The target is a putative zinc ribbon domain-containing protein.

Target sequence: MDNTQMKFCQSCAMPLESEELQGTNADGSRNGDYCHYCFVNGNFAKEETMEEMIESCVPFVSKGNPWPDEETARKSMLELFPQLKRWKK

Starting binder: SKSLAELRRELLRAMREVTDYTMRKNGIPPDNARAEMATRGFLATAYLLGNFALVDAAMEAWRGDPEMVRLLSDFKRVMRETLELLRALQ

Structure prediction before any mutation:
Amino acid sequence: MDNTQMKFCQSCAMPLESEELQGTNADGSRNGDYCHYCFVNGNFAKEETMEEMIESCVPFVSKGNPWPDEETARKSMLELFPQLKRWKK
Amino acid sequence: SKSLAELRRELLRAMREVTDYTMRKNGIPPDNARAEMATRGFLATAYLLGNFALVDAAMEAWRGDPEMVRLLSDFKRVMRETLELLRALQ
């Protein structure tokens, strides 16, 4: 494994530092593109748009996660997430 | 000086420390996927965009919590070292 290259979940950006964090294909093998929250048994765990996923994260901004405010969180995720494989058009 | 492999491990550790602290501070169970995604989304967004101003804004927003500021400062330091080394290797 190339240990100098960081991999990030192509759905939610979570870093994939170990096989335990990776998602699973239908045959149980690891999927190196997605994290275990997003991709389970060959499927995305939740059918949602990119915007729906982003909005589901926003309430945790107001509960003291490190984002400085909700507007900044939305804007930043809307800038990054379209570059991820799941959300590219 | 540090290798990319060492900096990668440090960056991942710094992200994990911010995430764990944030979830513990707010009483959020460790298996809450959306809360973990929101916290890691901040860290990954800042890193992947190379946006140090975003981390500074977070440190200012959290200035009343010295542990959060310390963890974010450590993340910013490793983020800068990693991005600088990656640029130097181009």
């Amino acid at each position: 494994m190339d240990n100098t290259q960081m991999k990030f979940c192509q759905s939610c950006a979570m870093p994939l530092e170990s096989e335990e964090l990776q998602g699973t294909n239908a045959d149980g093998s690891r999927n190196g593109d997605y994290c275990h929250y997003c991709f389970v048994n060959g499927n995305f765990a939740k059918e949602e748009t990119m915007e729906e996923m982003i909005e589901s994260c926003v309430p945790f901004v107001s509960k003291g996660n490190p984002w400085p405010d909700e507007e900044t969180a939305r804007k930043s995720m809307l800038e990054l997430f379209p570059q991820l494989k799941r959300w590219k058009k | 000086s540090k290798s990319l492999a060492e900096l990668r491990r440090e960056l991942l550790r710094a992200m994990r420390e911010v995430t764990d602290y944030t979830m513990r501070k707010n009483g959020i169970p460790p298996d809450n996927a959306r809360a973990e995604m929101a916290t890691r989304g901040f860290l990954a967004t800042a890193y992947l965009l190379g946006n140090f101003a975003l981390v500074d804004a977070a440190m200012e927003a959290w200035r009343g919590d010295p542990e959060m500021v310390r963890l974010l400062s450590d993340f910013k330091r490793v983020m800068r070292e990693t991005l600088e080394l990656l640029r130097a290797l181009q």

All structures and binding outcomes here are computational predictions, and none has been measured.

## Mutant 1

Problem: What do R40V and A57M do to the starting binder, the first baseline?

Solution: Computed binding holds about level, and the baseline stays. Binder position 40 still touches target Met14 and Pro15, and position 57 still meets target Pro68, suggesting some tolerance at both sites.

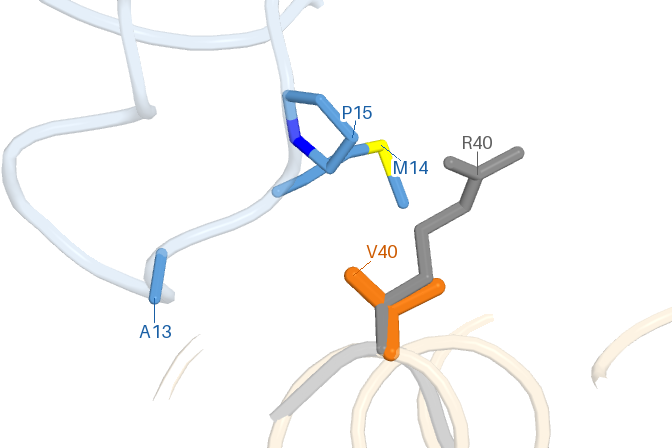
R40V beside target Met14 and Pro15, with the old side chain gray, the new one orange and target residues blue. Each close-up shows one of several predicted models, with close polar atoms joined by dashes; the text follows the consensus of the predictions, so the two can differ.

## Mutant 2

Problem: How does the binder fare with T22A and N51D?

Solution: Computed binding goes up, and both replacements enter the baseline. In the binder's first helix, Ala22 rests against target Pro66 instead of Asn65, which gains a hydrogen bond from binder Thr39. The smaller side chain may let this target loop settle, though binder Asp51 could contribute without steady contact.

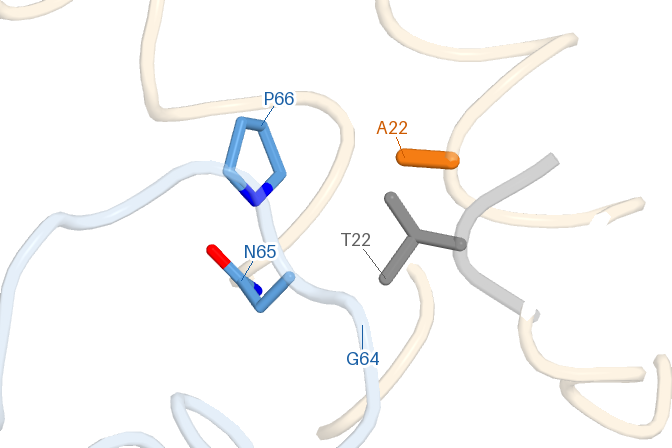
T22A beside target Gly64, Asn65 and Pro66.

## Mutant 3

Problem: What follows from I28D and T45Y?

Solution: Computed binding goes down, so neither is kept. Binder Tyr45 reaches target Met77 and Phe81 and hydrogen-bonds to the Cys12 backbone, but loses threonine's contact with Ser76. The ring may be too bulky here. Binder loop position 28 has no steady contact either way.

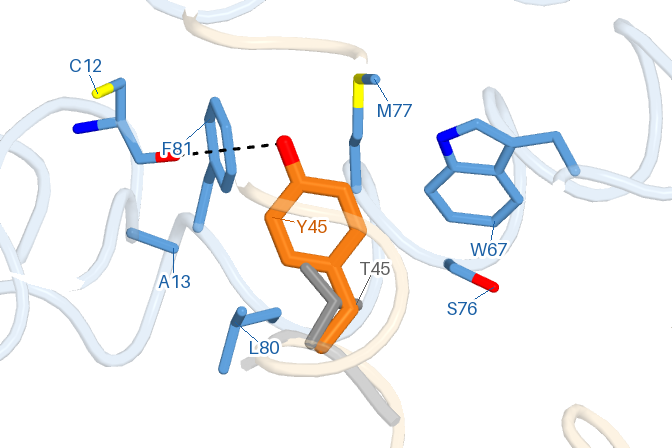
T45Y among target Cys12, Ser76, Met77 and Phe81.

## Mutant 4

Problem: What happens with A33E, R34E and F42A in the binder's second helix?

Solution: Computed binding goes up, making this the baseline. Binder Arg34 sits near the similarly positive target Lys46, whereas Glu34 forms a salt bridge with it. Binder Ala42 fits against target Val61 and Trp67, while binder Glu33 leaves target Tyr37. Charge matching and reduced bulk are both plausible causes.

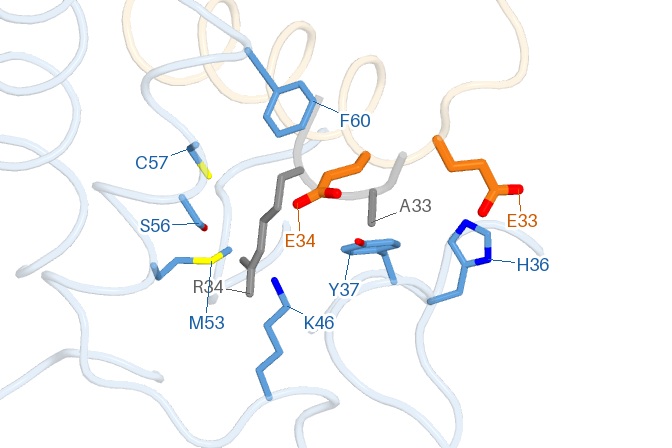
R34E and A33E near target Tyr37, Lys46 and Phe60.

## Mutant 5

Problem: Where do L12V, N26E, N32L and A35I lead?

Solution: The baseline stands, as computed binding goes down. The binder's shorter Val12 no longer reaches target Pro15, and binder positions 23 and 26 lose their hydrogen bonds to target Asn65 and Gly64. Any of these losses could matter.

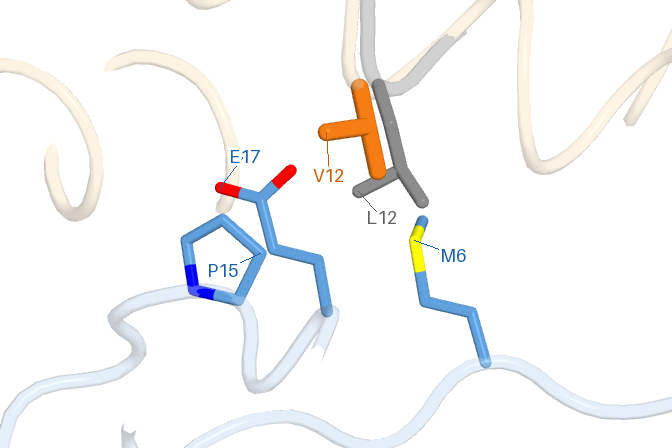
L12V beside target Met6, Pro15 and Glu17.

## Mutant 6

Problem: What is the effect of M23R, L54A and W62Y?

Solution: Computed binding goes down, and all are dropped. Binder Ala54 and Tyr62 keep their target partners, Trp67 and Gly64. However, target Asn65 loses hydrogen bonds with binder positions 23 and 39, possibly loosening the hold on its loop.

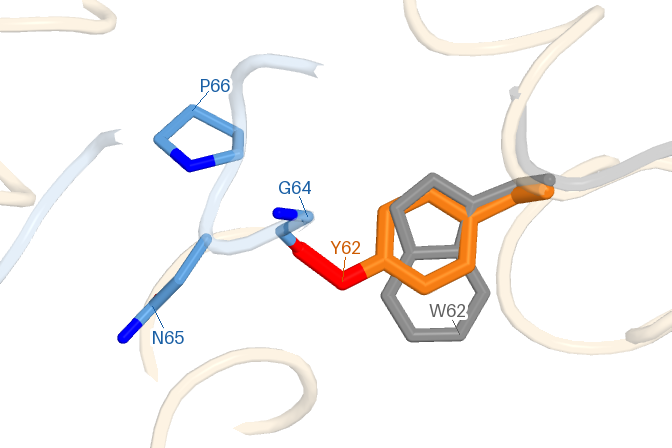
W62Y beside target Gly64, Asn65 and Pro66.

## Mutant 7

Problem: What if W62Y is paired with L43H?

Solution: Again computed binding goes down, leaving the baseline unchanged. Binder His43 still touches target Pro66, but offers that nonpolar ring a more polar partner. Binder Tyr62 retains its hydrogen bond to target Gly64, while binder Met23, Asn26 and Thr39 lose theirs to the same loop.

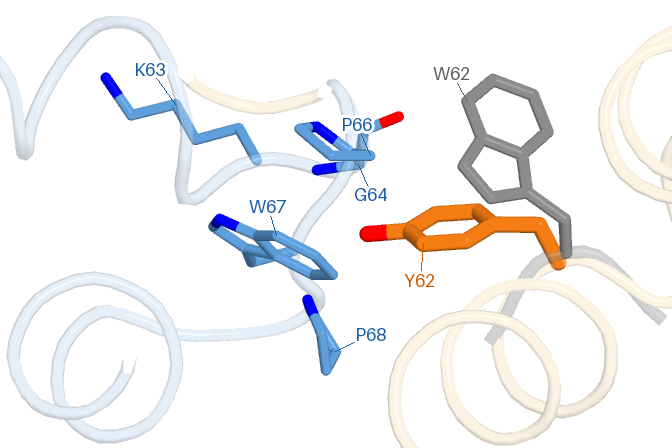
W62Y near target Gly64, Pro66 and Trp67.

## Mutant 8

Problem: How do T39W and V55M perform?

Solution: Computed binding goes down sharply, and neither carries forward. Binder Trp39 hydrogen-bonds to the backbone of target Phe60 instead of to Asn65, and binder Met55 leans on target Trp67. Binder Met23 and Asn26 lose their bonds to the target loop, suggesting that the added bulk displaces it.

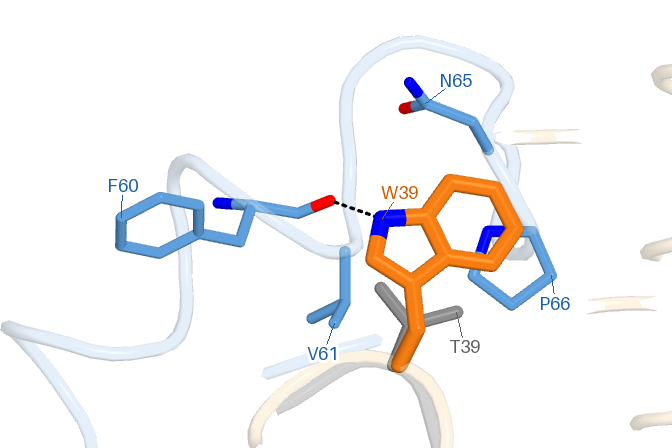
T39W among target Phe60, Asn65 and Pro66.

## Mutant 9

Problem: What comes of A42F, Y47M and L49M?

Solution: The set is discarded because computed binding goes far down. Binder Phe42 extends to target Ala73 and Ser76, perhaps crowding a site where alanine fits. Binder Met47 also loses tyrosine's contact with target Met6, while binder Met49 keeps leucine's partners.

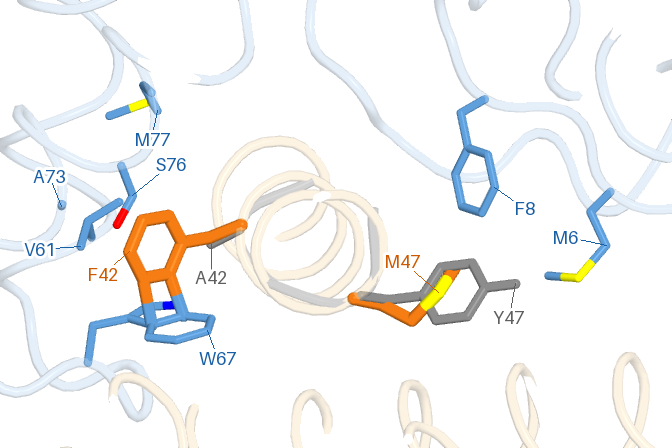
A42F and Y47M with target Met6, Phe8, Val61 and Trp67.

## Mutant 10

Problem: How does the baseline respond to M15E, T45L, L48E and A61M?

Solution: Computed binding goes down, so none stays. Binder Leu45 and Met61 add contacts, but Glu48 puts a charge against target Phe8 and Leu80. The cost of shielding that carboxylate from water may outweigh the extra packing.

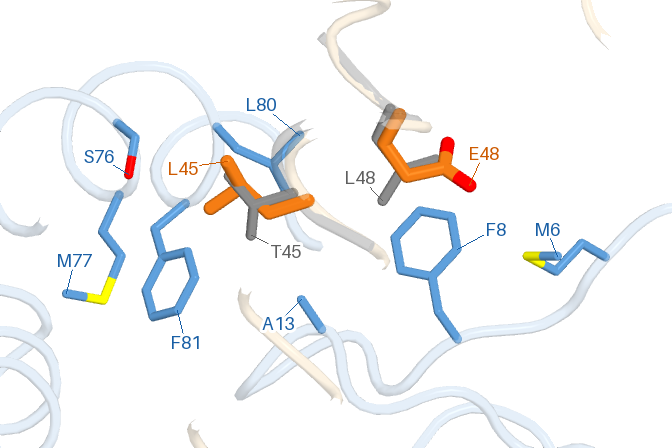
T45L and L48E near target Phe8, Met77 and Leu80.

## Mutant 11

Problem: What do N32D, G41S and T45V change?

Solution: Computed binding is about the same, and the baseline remains. Binder Val45, shaped like threonine, still meets target Ser76 and Leu80. Binder Ser41 adds hydrogen bonds to the backbone of target Cys12 and Met14, perhaps offset by loss of the salt bridge to target Lys46.

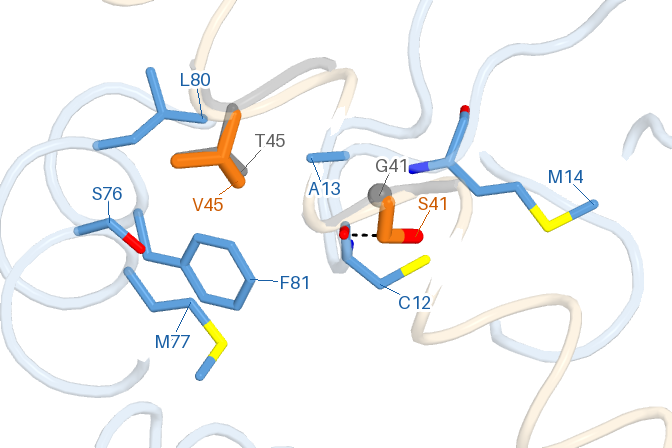
T45V and G41S with target Cys12, Met14, Ser76 and Leu80.

## Mutant 12

Problem: What results from L11F, V55E and M68Y?

Solution: Computed binding goes down steeply, and the mutant is set aside. Binder Phe11 presses against target Met6 and Pro15, while binder Leu12 loses both and Arg8 loses Met6. The ring may displace its neighbors, although the other replacements could share responsibility.

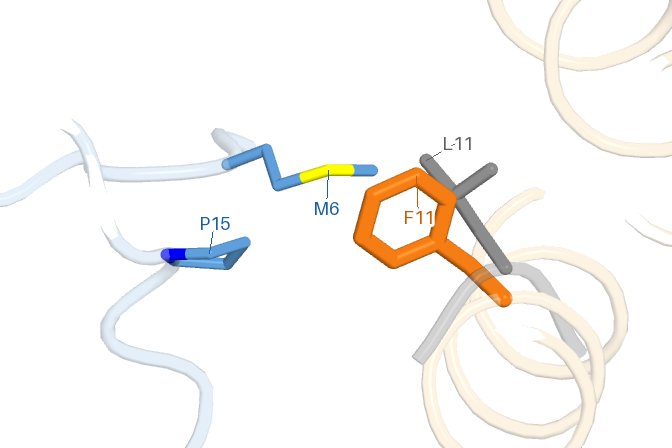
L11F beside target Met6 and Pro15, with the old binder overlaid on the new pose.

## Mutant 13

Problem: How do L12P and A46R affect the binder?

Solution: Neither is retained, since computed binding goes down by a large margin. Binder Pro12 loses target Pro15 and, lacking a backbone amide hydrogen, may distort the first helix. Binder Arg46 brings bulk and charge to alanine's place against target Trp67.

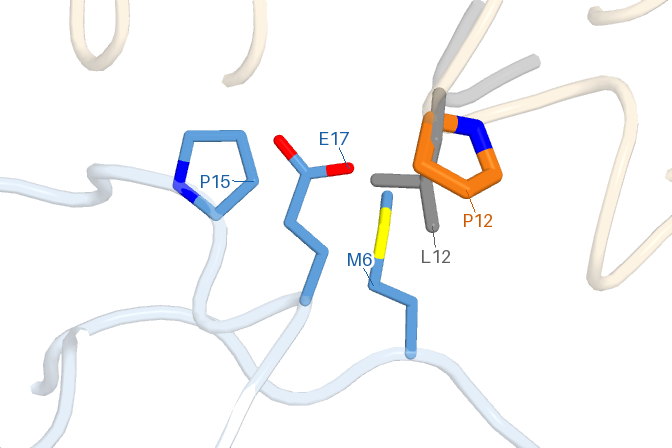
L12P near target Met6, Pro15 and Glu17.

## Mutant 14

Problem: What about L12M, E33Y, L43M and V55F?

Solution: Computed binding goes down, and the baseline holds. The binder's new aromatic rings meet target Tyr37 and Trp67, but its Met12 loses target Met6 and its Met43 only grazes target Pro66. The added rings apparently do not compensate.

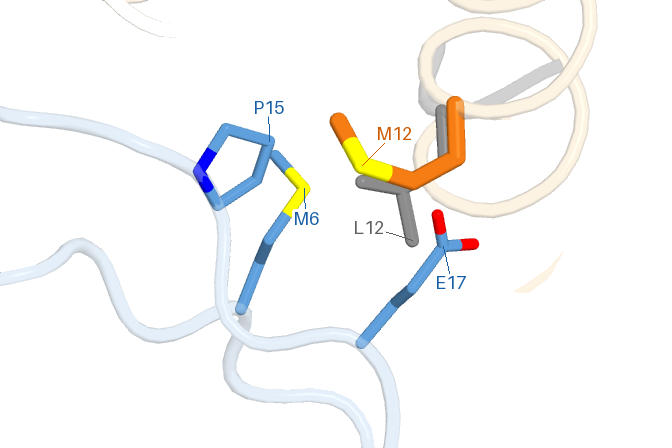
L12M beside target Met6, Pro15 and Glu17.

## Mutant 15

Problem: What happens when G41E, A42L, T45P and W62Y are combined?

Solution: Computed binding goes down heavily, so all are rejected. The binder's second helix takes on charge, bulk and a proline that may bend it. Binder Pro45 loses target Ser76, and the hydrogen bonds to target Gly64 disappear.

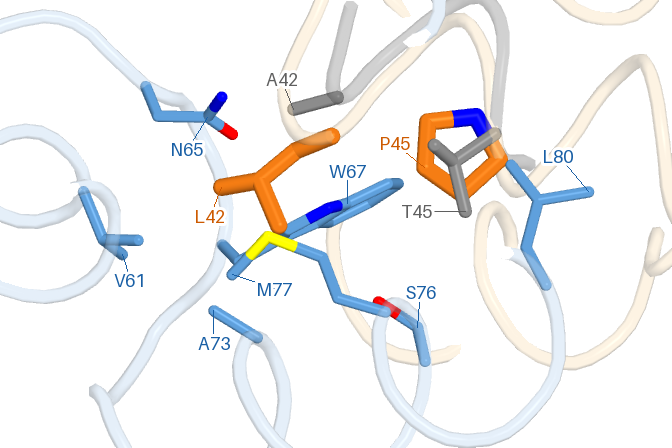
A42L and T45P among target Val61, Trp67, Ser76 and Leu80.

## Mutant 16

Problem: Where do E33A, E34D, M37R and L43M take the design?

Solution: Computed binding goes up, and all join the baseline. Binder Ala33 regains target Tyr37, and the binder's long Arg37 adds target Met53 to methionine's contacts. Binder Met43 keeps target Pro66. Binder Asp34 touches target Phe60 without bridging to Lys46, so that salt bridge seems dispensable here.

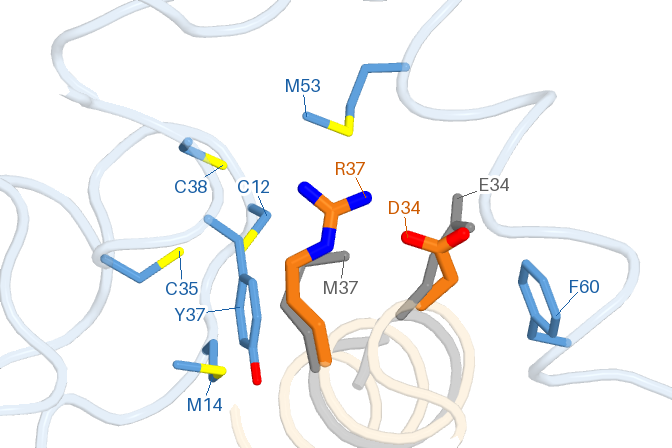
M37R and E34D near target Met14, Tyr37, Met53 and Phe60.

## Mutant 17

Problem: What do A22Q, Y47Q and L49Y bring?

Solution: Computed binding goes down sharply, and none is adopted. Binder Gln47 only brushes target Met6 and Phe8, suggesting that tyrosine's broad ring covers them better. Binder Tyr49 trades target Ser76 and Glu79 for a hydrogen bond to Gln83. Near the larger Gln22, binder Met23 and Asn26 lose their bonds to the target loop.

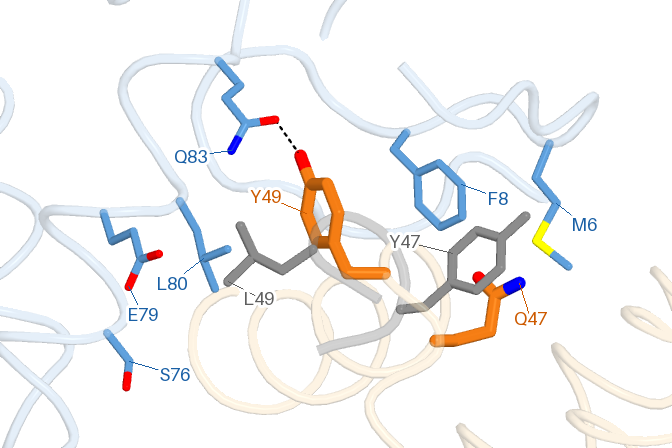
L49Y and Y47Q with target Met6, Phe8, Leu80 and Gln83.

## What the target asks of a binder

Mutant 16 is the best overall, with predicted binding far above the start. It carries T22A, R34D, M37R, F42A, L43M and N51D.

Final binder: SKSLAELRRELLRAMREVTDYAMRKNGIPPDNADAERATRGAMATAYLLGDFALVDAAMEAWRGDPEMVRLLSDFKRVMRETLELLRALQ

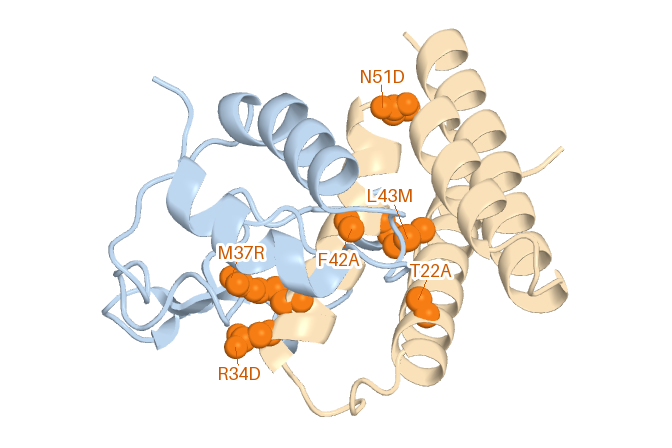
The final complex, with the target pale blue, the binder pale orange and side chains that differ from the start as orange spheres.

Because the replacements come in groups, individual preferences are inferences. The predictions favor nonpolar cover for target Met6, Phe8, Pro15 and Leu80, supplied by binder Leu12, Tyr47, Leu48 and Leu49. Along the binder's second helix, they favor an acidic residue at 34, a long arginine at 37, alanine at 42, and a compact threonine or valine at 45. Facing target Gly64 and Asn65, they favor a small binder Ala22 and hydrogen bonds involving binder Met23, Asn26, Thr39 and Trp62.

They disfavor prolines within the binder's contacting helices, bulky side chains at 39, 42 or 45, a charge at 48, and new contacts gained at the expense of hydrogen bonds to the target's Gly64 and Asn65.